# Tuning a minibinder against a glyoxalase-like protein

The binder covers a patch of β-strands and adjoining loops on a glyoxalase-like domain-containing protein from Streptomyces, a surface that mixes greasy, aromatic and acidic side chains. It has 72 residues and meets the patch with two helices.

Target sequence: MDISDDGPELAPEWRDAGHNVCGILRGHGVSAVAELFVRAGWRSDSSSWEGYEVQTRWCRVELDPLDRAETLLNGVVDPGRLDVLASLLSRFGVGFVLELYDESGGLLREVTG

Starting binder: EEEEEEESENETPEERKARLLRKAERLITEFFLYQVSKVRRAGGPGELAAIFRLYLPKQEMKKIAKEIIFNQ

Co-folded model of the target and the binder:
Amino acid sequence: MDISDDGPELAPEWRDAGHNVCGILRGHGVSAVAELFVRAGWRSDSSSWEGYEVQTRWCRVELDPLDRAETLLNGVVDPGRLDVLASLLSRFGVGFVLELYDESGGLLREVTG
Amino acid sequence: EEEEEEESENETPEERKARLLRKAERLITEFFLYQVSKVRRAGGPGELAAIFRLYLPKQEMKKIAKEIIFNQ
Repeated sequence: MDISDDGPELAPEWRDAGHNVCGILRGHGVSAVAELFVRAGWRSDSSSWEGYEVQTRWCRVELDPLDRAETLLNGVVDPGRLDVLASLLSRFGVGFVLELYDESGGLLREVTG
Repeated sequence: EEEEEEESENETPEERKARLLRKAERLITEFFLYQVSKVRRAGGPGELAAIFRLYLPKQEMKKIAKEIIFNQ
């Protein structure tokens, strides 16, 4: 178990879950977004070449850079806490669209800000 | 292959594995972002779902590269 303790790790019930959330964040580059998550108490690991992985007990997402100061977000979230994630992004001051999917890839929810 | 980066370095076996993984992850990410750019140019409803589906092969390729480089 990797507990480097910049923040909590994803809870066990989500660790084997497939990815169910995808989004585009606007207005900040990937490093700035990762730092905002860390300031909010999330753990961050820069384990990929150009991106970051940020997590807390109910969400673990990969952040990948896009052209024009946009960031892709993808990973696993407790479906019942999608609104918490959206509220956090709003407090960061980033524009966003998030889509939540079921196990078959069907769209369950879309949240924009 | 990145022959230029291998020259003139006194790297350990562990440093070599890390360098190779970084190169593999860069190529995988470049391929992924190229595919994302195609989806974004097409646009339309379902754009984000199409991007979501591209993450599956991206994650699988990264897993395979890591297994090849680090797990022998």

All structures and outcomes here are computed predictions, unverified by measurement. Each step changes the template, meaning the best design so far, and is compared with it. Changes carry forward only where stated.

## Step 1: Q35N

The binder's Gln35, in helix 1, has no steady target contact. True or false: Q35N strengthens predicted binding?

Prediction: False; binding gets much weaker, and the binder finds no reliable placement. Contacts do not explain this, though asparagine suits helices less well than glutamine.

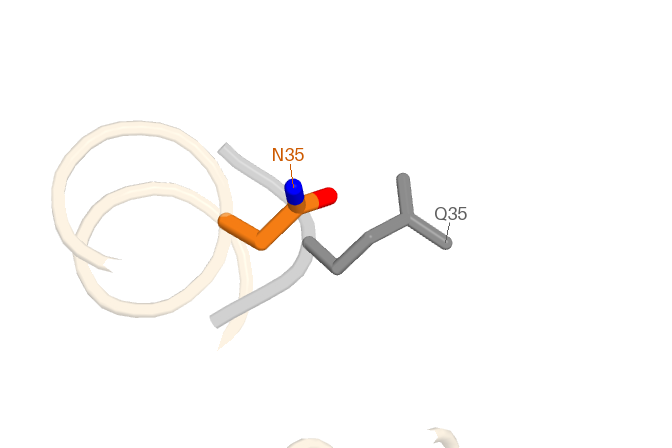
Q35N overlaid on the template's pose, with old side chains gray and new ones orange; target residues, blue in these close-ups, are too distant to appear. The close-ups each come from a single predicted structure, whose polar contacts are dashed; only those that persist from model to model count as bonds in the text.

## Step 2: L33M

The binder's Leu33, in helix 1, grazes the target's Pro65 and Leu66. Does L33M impair predicted binding?

Prediction: No; binding is left intact. The longer, flexible methionine reaches the target's Trp49 and Asp64, but without clear benefit, so the starting design remains the template.

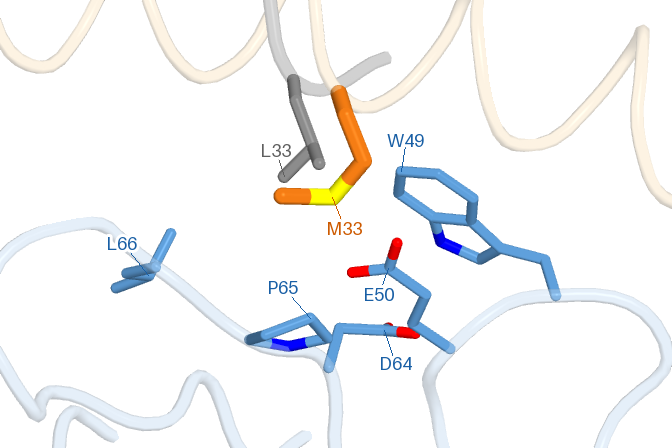
L33M with the target's Trp49, Asp64, Pro65 and Leu66.

## Step 3: R22E, R40Y and K58Y

In helix 1, binder Arg22 has no steady contact, while Arg40 rests on target Leu66 and pairs with Glu70. Binder Lys58, in helix 2, forms salt bridges with target Glu62 and Asp64. Do these three changes reduce predicted affinity?

Prediction: Yes, affinity seems to decrease. Binder Tyr40 packs on target Ile24 and Leu66 and hydrogen-bonds to Glu70; binder Tyr58 hydrogen-bonds to target Glu62. Binder Glu22 stays uninvolved. Removing positive charge opposite an acidic surface may be costly, but no single change can be blamed.

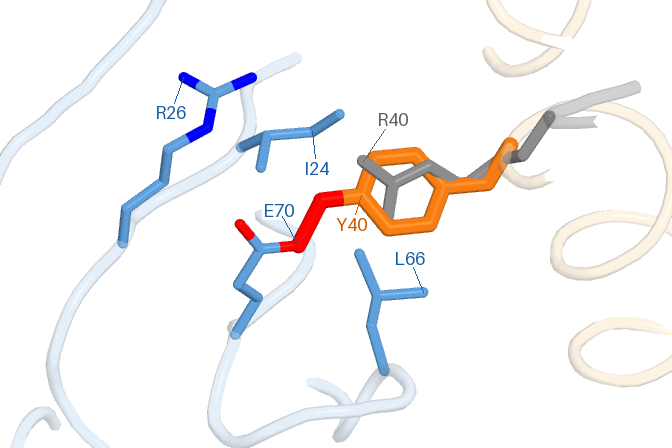
R40Y with the target's Ile24, Arg26, Leu66 and Glu70.

## Step 4: T29I

The binder's Thr29, in helix 1, only brushes the target's Glu50. What does T29I do to predicted affinity?

Prediction: It lowers it sharply, leaving no dependable bound arrangement. A larger, purely greasy side chain may fit poorly beside this acidic spot.

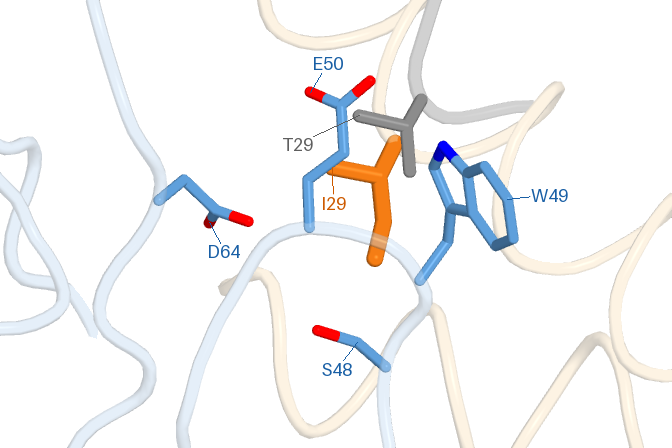
T29I overlaid on the template's pose, near target Ser48, Trp49, Glu50 and Asp64.

## Step 5: R22F, E25Q and F52L

Binder Arg22 has no steady partner, and Glu25, also in helix 1, skims target residues Ser47 to Trp49. Binder Phe52, in helix 2, lies on target His19, Asn20, Val21, Cys22 and Tyr101. True or false: these changes strengthen predicted binding?

Prediction: False; binding gets far weaker, with no trustworthy placement. Losing the well-packed ring is a plausible cause, although the other changes may contribute.

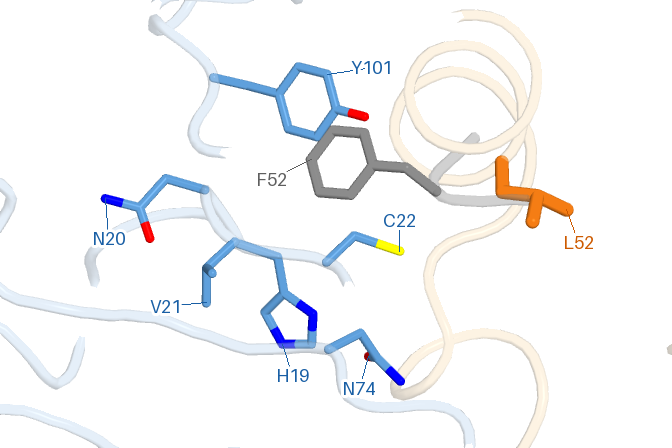
F52L with the target's His19 to Cys22, Asn74 and Tyr101.

## Step 6: F52H

The binder's Phe52 spans the target's His19 to Cys22 and Tyr101. Does F52H impair predicted binding?

Prediction: No, it improves binding. Histidine keeps these contacts except Val21 and adds a hydrogen bond to target Asn74, although binder Gln59 loses its bond to target Glu62. A flat ring with polar atoms probably suits this partly polar site. The template now carries F52H.

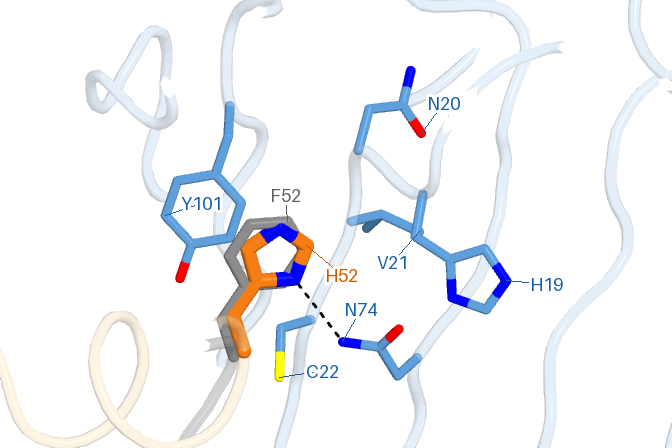
F52H with the target's His19 to Cys22, Asn74 and Tyr101.

## Step 7: L33M, A49R and P57E

Binder Leu33 now grazes target Asp64 and Pro65. In helix 2, binder Ala49 packs on target Tyr101 and makes a backbone hydrogen bond with it, while binder Pro57 has no steady contact. Do these changes reduce predicted affinity?

Prediction: No, affinity seems to increase, and all three join the template. Binder Met33 packs on target Trp49 and Asp64, binder Arg49 keeps both links to Tyr101, and binder Glu57 stays off the target. Binder Lys58 loses its bridge to target Asp64. Replacing proline may steady the helix, perhaps helped by methionine's packing, but neither effect is isolated here.

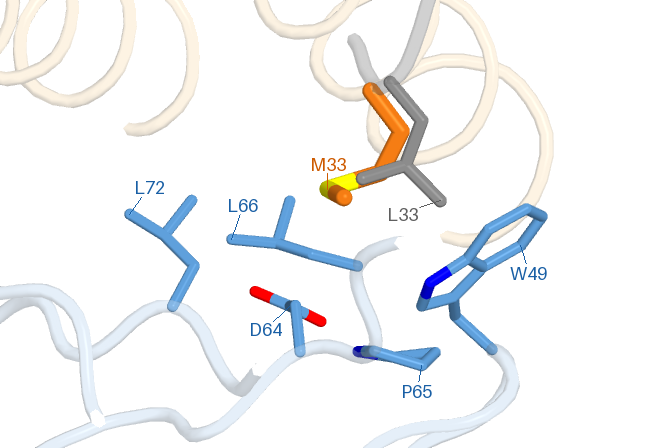
L33M with the target's Trp49, Asp64, Pro65, Leu66 and Leu72.

## Step 8: E1L

The binder's Glu1, in the loop that begins the chain, has no lasting target contact. What does E1L do to predicted affinity?

Prediction: It leaves it essentially unchanged. Leucine finds no partner either, which likely explains the indifference.

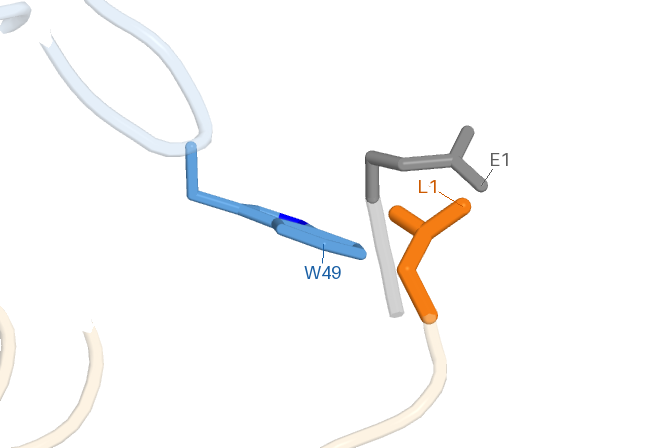
E1L, with the old binder overlaid on the new pose, and target Trp49.

## Step 9: K58P

The binder's Lys58 forms a salt bridge with the target's Glu62. True or false: K58P strengthens predicted binding?

Prediction: False; binding gets much weaker. The bridge disappears, and binder Leu56 leaves target His19. Proline lacks both the charge and the backbone NH a helix relies on, so it probably distorts helix 2 as well.

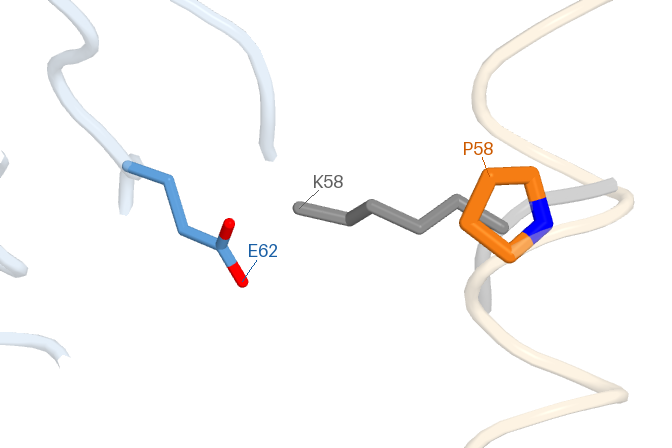
K58P with the target's Glu62.

## Step 10: R49E

The binder's Arg49 holds the target's Tyr101 through packing and a backbone hydrogen bond. Does R49E impair predicted binding?

Prediction: No; binding is left intact. Glutamate preserves both interactions, suggesting that charge matters little here.

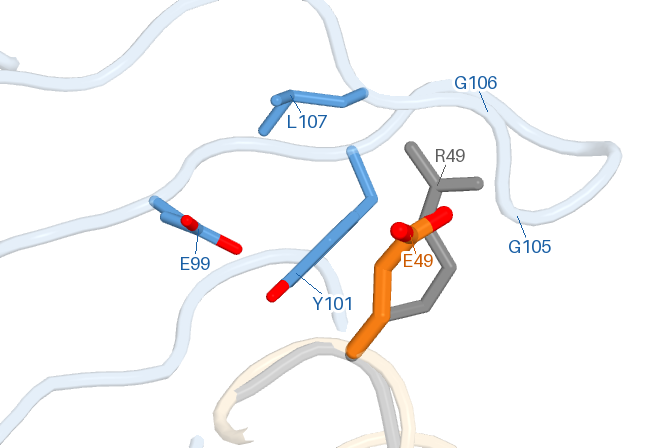
R49E with the target's Glu99, Tyr101 and Gly105 to Leu107.

## Step 11: M33V, R40M and K62D

Binder Met33 packs on target Trp49 and Asp64, and binder Arg40 touches target Ile24 and pairs with Glu70. Binder Lys62, in helix 2, brushes target Glu62. Do these changes reduce predicted affinity?

Prediction: Yes, affinity seems to fall steeply. Binder Val33 reaches only target Trp49, binder Met40 packs on target Ile24 and Leu66 with no salt bridge, and binder Asp62 makes no steady contact. Reduced reach, valine's poor fit to helices and a more negative charge could each contribute.

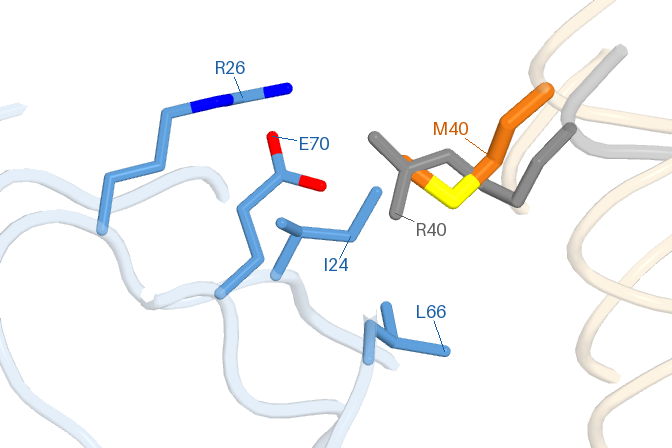
R40M with the target's Ile24, Arg26, Leu66 and Glu70.

## Step 12: E30D

The binder's Glu30, in helix 1, leans on the target's Trp49. What does E30D do to predicted affinity?

Prediction: It leaves it about the same. The shorter aspartate hardly reaches the ring, so this contact probably contributes little.

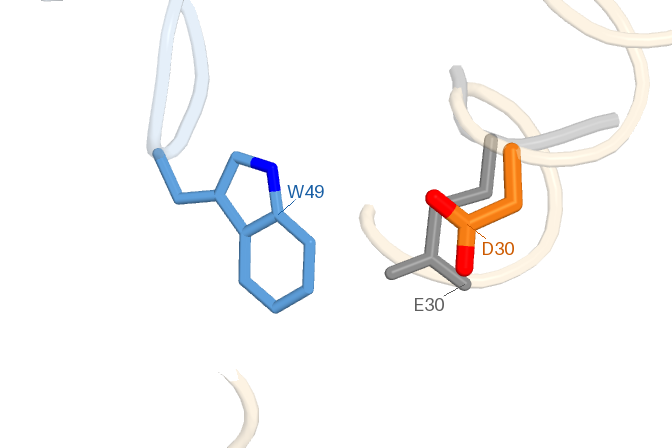
E30D with the target's Trp49.

## Step 13: E25A, L48K and K58E

Binder Glu25 skims target Ser48, and binder Lys58 pairs with target Glu62. Binder Leu48, in helix 2, nestles among target Cys22, Gly23, Ile24, Val97 and Glu99, with a backbone hydrogen bond to Tyr101. True or false: these changes strengthen predicted binding?

Prediction: False; binding gets far weaker, and no convincing complex forms. Lysine would bring charge into a largely greasy site, and glutamate would face another acid. Either could be responsible.

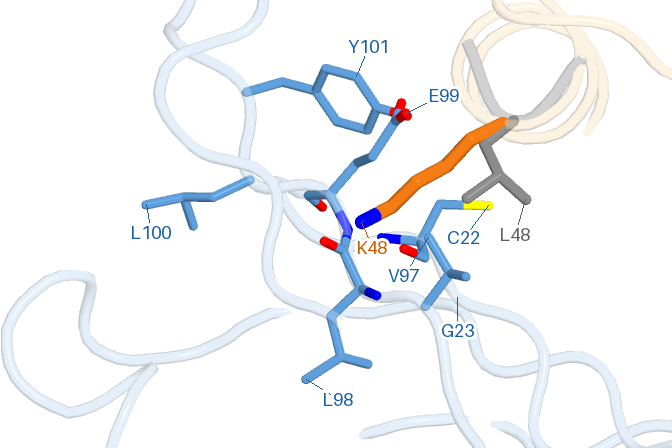
L48K overlaid on the template's pose, with target Cys22, Gly23 and Val97 to Tyr101.

## Step 14: R49Y

The binder's Arg49 lies against the target's Tyr101, bonded through the backbone. Does R49Y impair predicted binding?

Prediction: No; binding holds steady. Tyrosine keeps those links and reaches target Gly105, while binder Leu48 loses its backbone bond to Tyr101. The extra bulk brings no evident gain.

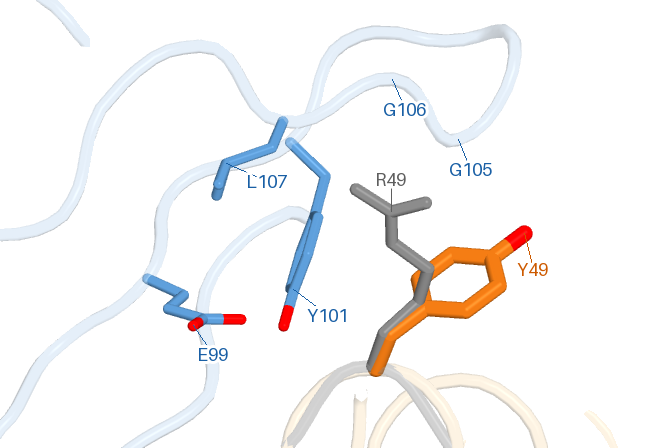
R49Y with the target's Glu99, Tyr101 and Gly105 to Leu107.

## Step 15: L48P, R49E and K58A

Binder Leu48 fills the site around target Cys22 and Val97, binder Arg49 meets target Tyr101, and binder Lys58 pairs with target Glu62. Do these changes reduce predicted affinity?

Prediction: Yes, affinity seems to drop sharply. The binder shifts, and none of the three new residues holds a contact. Since R49E is tolerated alone, the likelier causes are proline displacing the packed leucine and alanine removing the salt bridge.

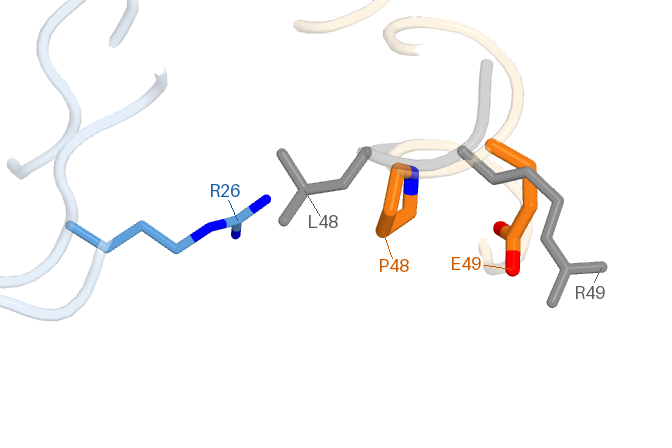
L48P and R49E, with the old binder overlaid on the new pose, and target Arg26.

## Step 16: R49A

The binder's Arg49 packs and hydrogen-bonds against the target's Tyr101. What does R49A do to predicted affinity?

Prediction: It leaves it much as it is. Even alanine keeps both interactions, suggesting that the gain in step 7 owes little to arginine.

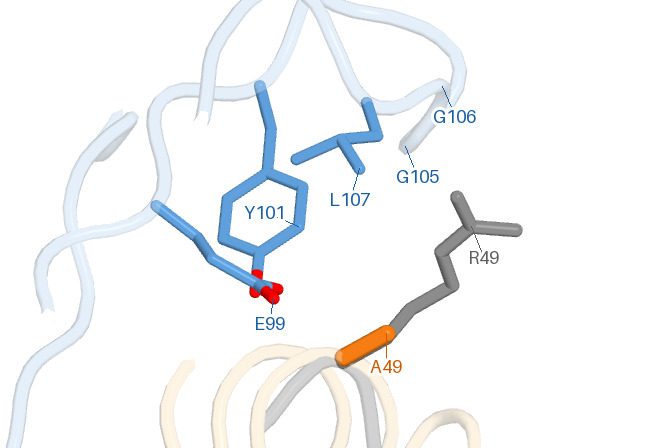
R49A with the target's Glu99, Tyr101 and Gly105 to Leu107.

## Step 17: E30D, R40E and Y55D

Binder Glu30 touches target Trp49, and binder Arg40 meets target Ile24 and Glu70. Binder Tyr55, in helix 2, packs on target His19, Glu62 and Asn74 and hydrogen-bonds to Glu62. True or false: these changes strengthen predicted binding?

Prediction: False; binding is essentially unchanged. Binder Asp30 and Asp55 hydrogen-bond to target Trp49 and His19, respectively, and binder Glu40 packs on target Leu66. These gains may offset the like charges now close to target Glu70 and Glu62. The salt bridge to Glu70 appears dispensable, at least in this combination.

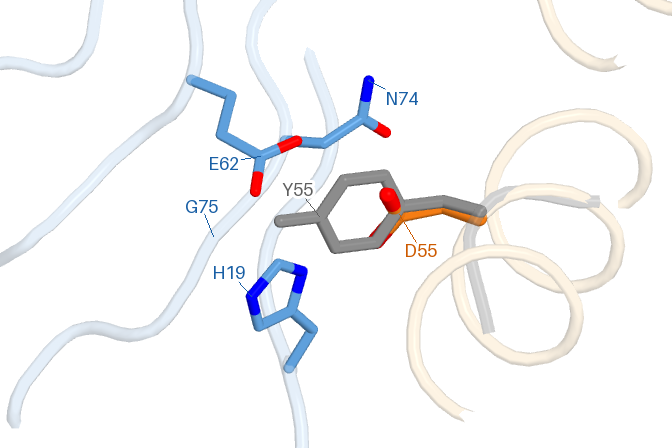
Y55D with the target's His19, Glu62, Asn74 and Gly75.

## Step 18: Y55S

The binder's Tyr55 covers the target's His19, Glu62 and Asn74. Does Y55S impair predicted binding?

Prediction: No; binding is left intact. Serine hydrogen-bonds to target His19 and Asn74, and binder Phe32 also reaches Asn74. These new contacts may compensate for the missing ring.

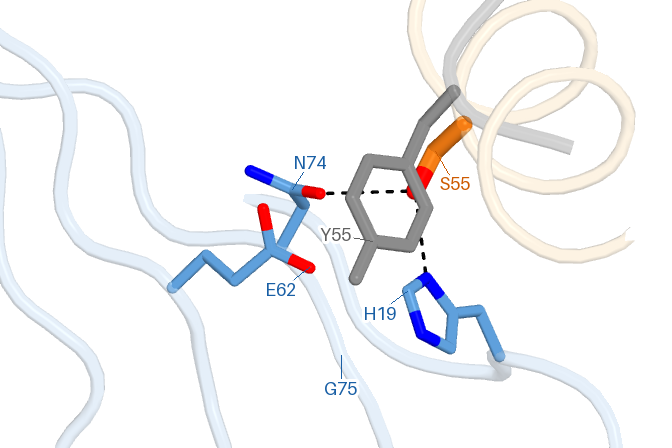
Y55S with the target's His19, Glu62, Asn74 and Gly75.

## Step 19: R49L

The binder's Arg49 has the target's Tyr101 as its only steady partner. Does R49L reduce predicted affinity?

Prediction: No, affinity seems steady. Leucine keeps the packing and backbone bond, like every residue tried here as a single change. The backbone's position probably matters more than the side chain.

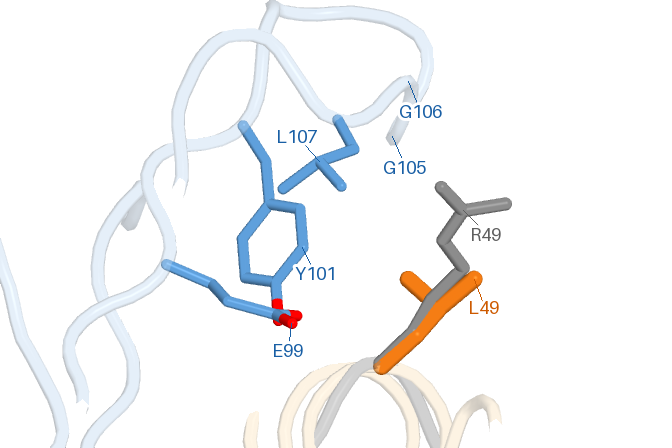
R49L with the target's Glu99, Tyr101 and Gly105 to Leu107.

## The resulting design

The best design is the template from step 7, carrying L33M, A49R, F52H and P57E. It is predicted to bind far better than the starting design, with a confidently modelled interface.

Final binder: EEEEEEESENETPEERKARLLRKAERLITEFFMYQVSKVRRAGGPGELRAIHRLYLEKQEMKKIAKEIIFNQ

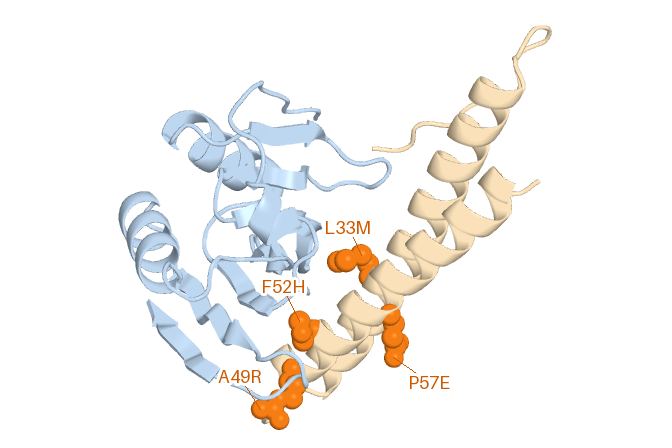
The final complex, with the target pale blue, the binder pale orange and the changed side chains as orange spheres.

## What the target wants

On binder helix 2, the predictions favor leucine at 48, packed around target Cys22, Ile24 and Val97, though its replacements are tested only in combinations. At binder position 52 they favor histidine over phenylalanine, against target His19, Asn20 and Tyr101; its hydrogen bond to Asn74 does not persist in the final model. Lysine at binder position 58, facing target Glu62, is worth keeping, as every design without it fares worse. Binder position 49 accepts small, charged, greasy or aromatic side chains, and 55 can be tyrosine or a small hydrogen-bonding residue.

On helix 1, binder Phe32 and Val36 supply greasy packing on target Leu72, as does Ile51 from helix 2, though none is varied. Binder Met33 against target Trp49 and Asp64 is favored as part of a set with Glu57. Binder Arg40 pairs with target Glu70 but does not appear essential.

The predictions argue against proline at binder position 58 and probably 48, and against charge in place of Leu48. They also disfavor isoleucine at binder position 29 and asparagine at 35, showing that a residue with little target contact is not necessarily free to change.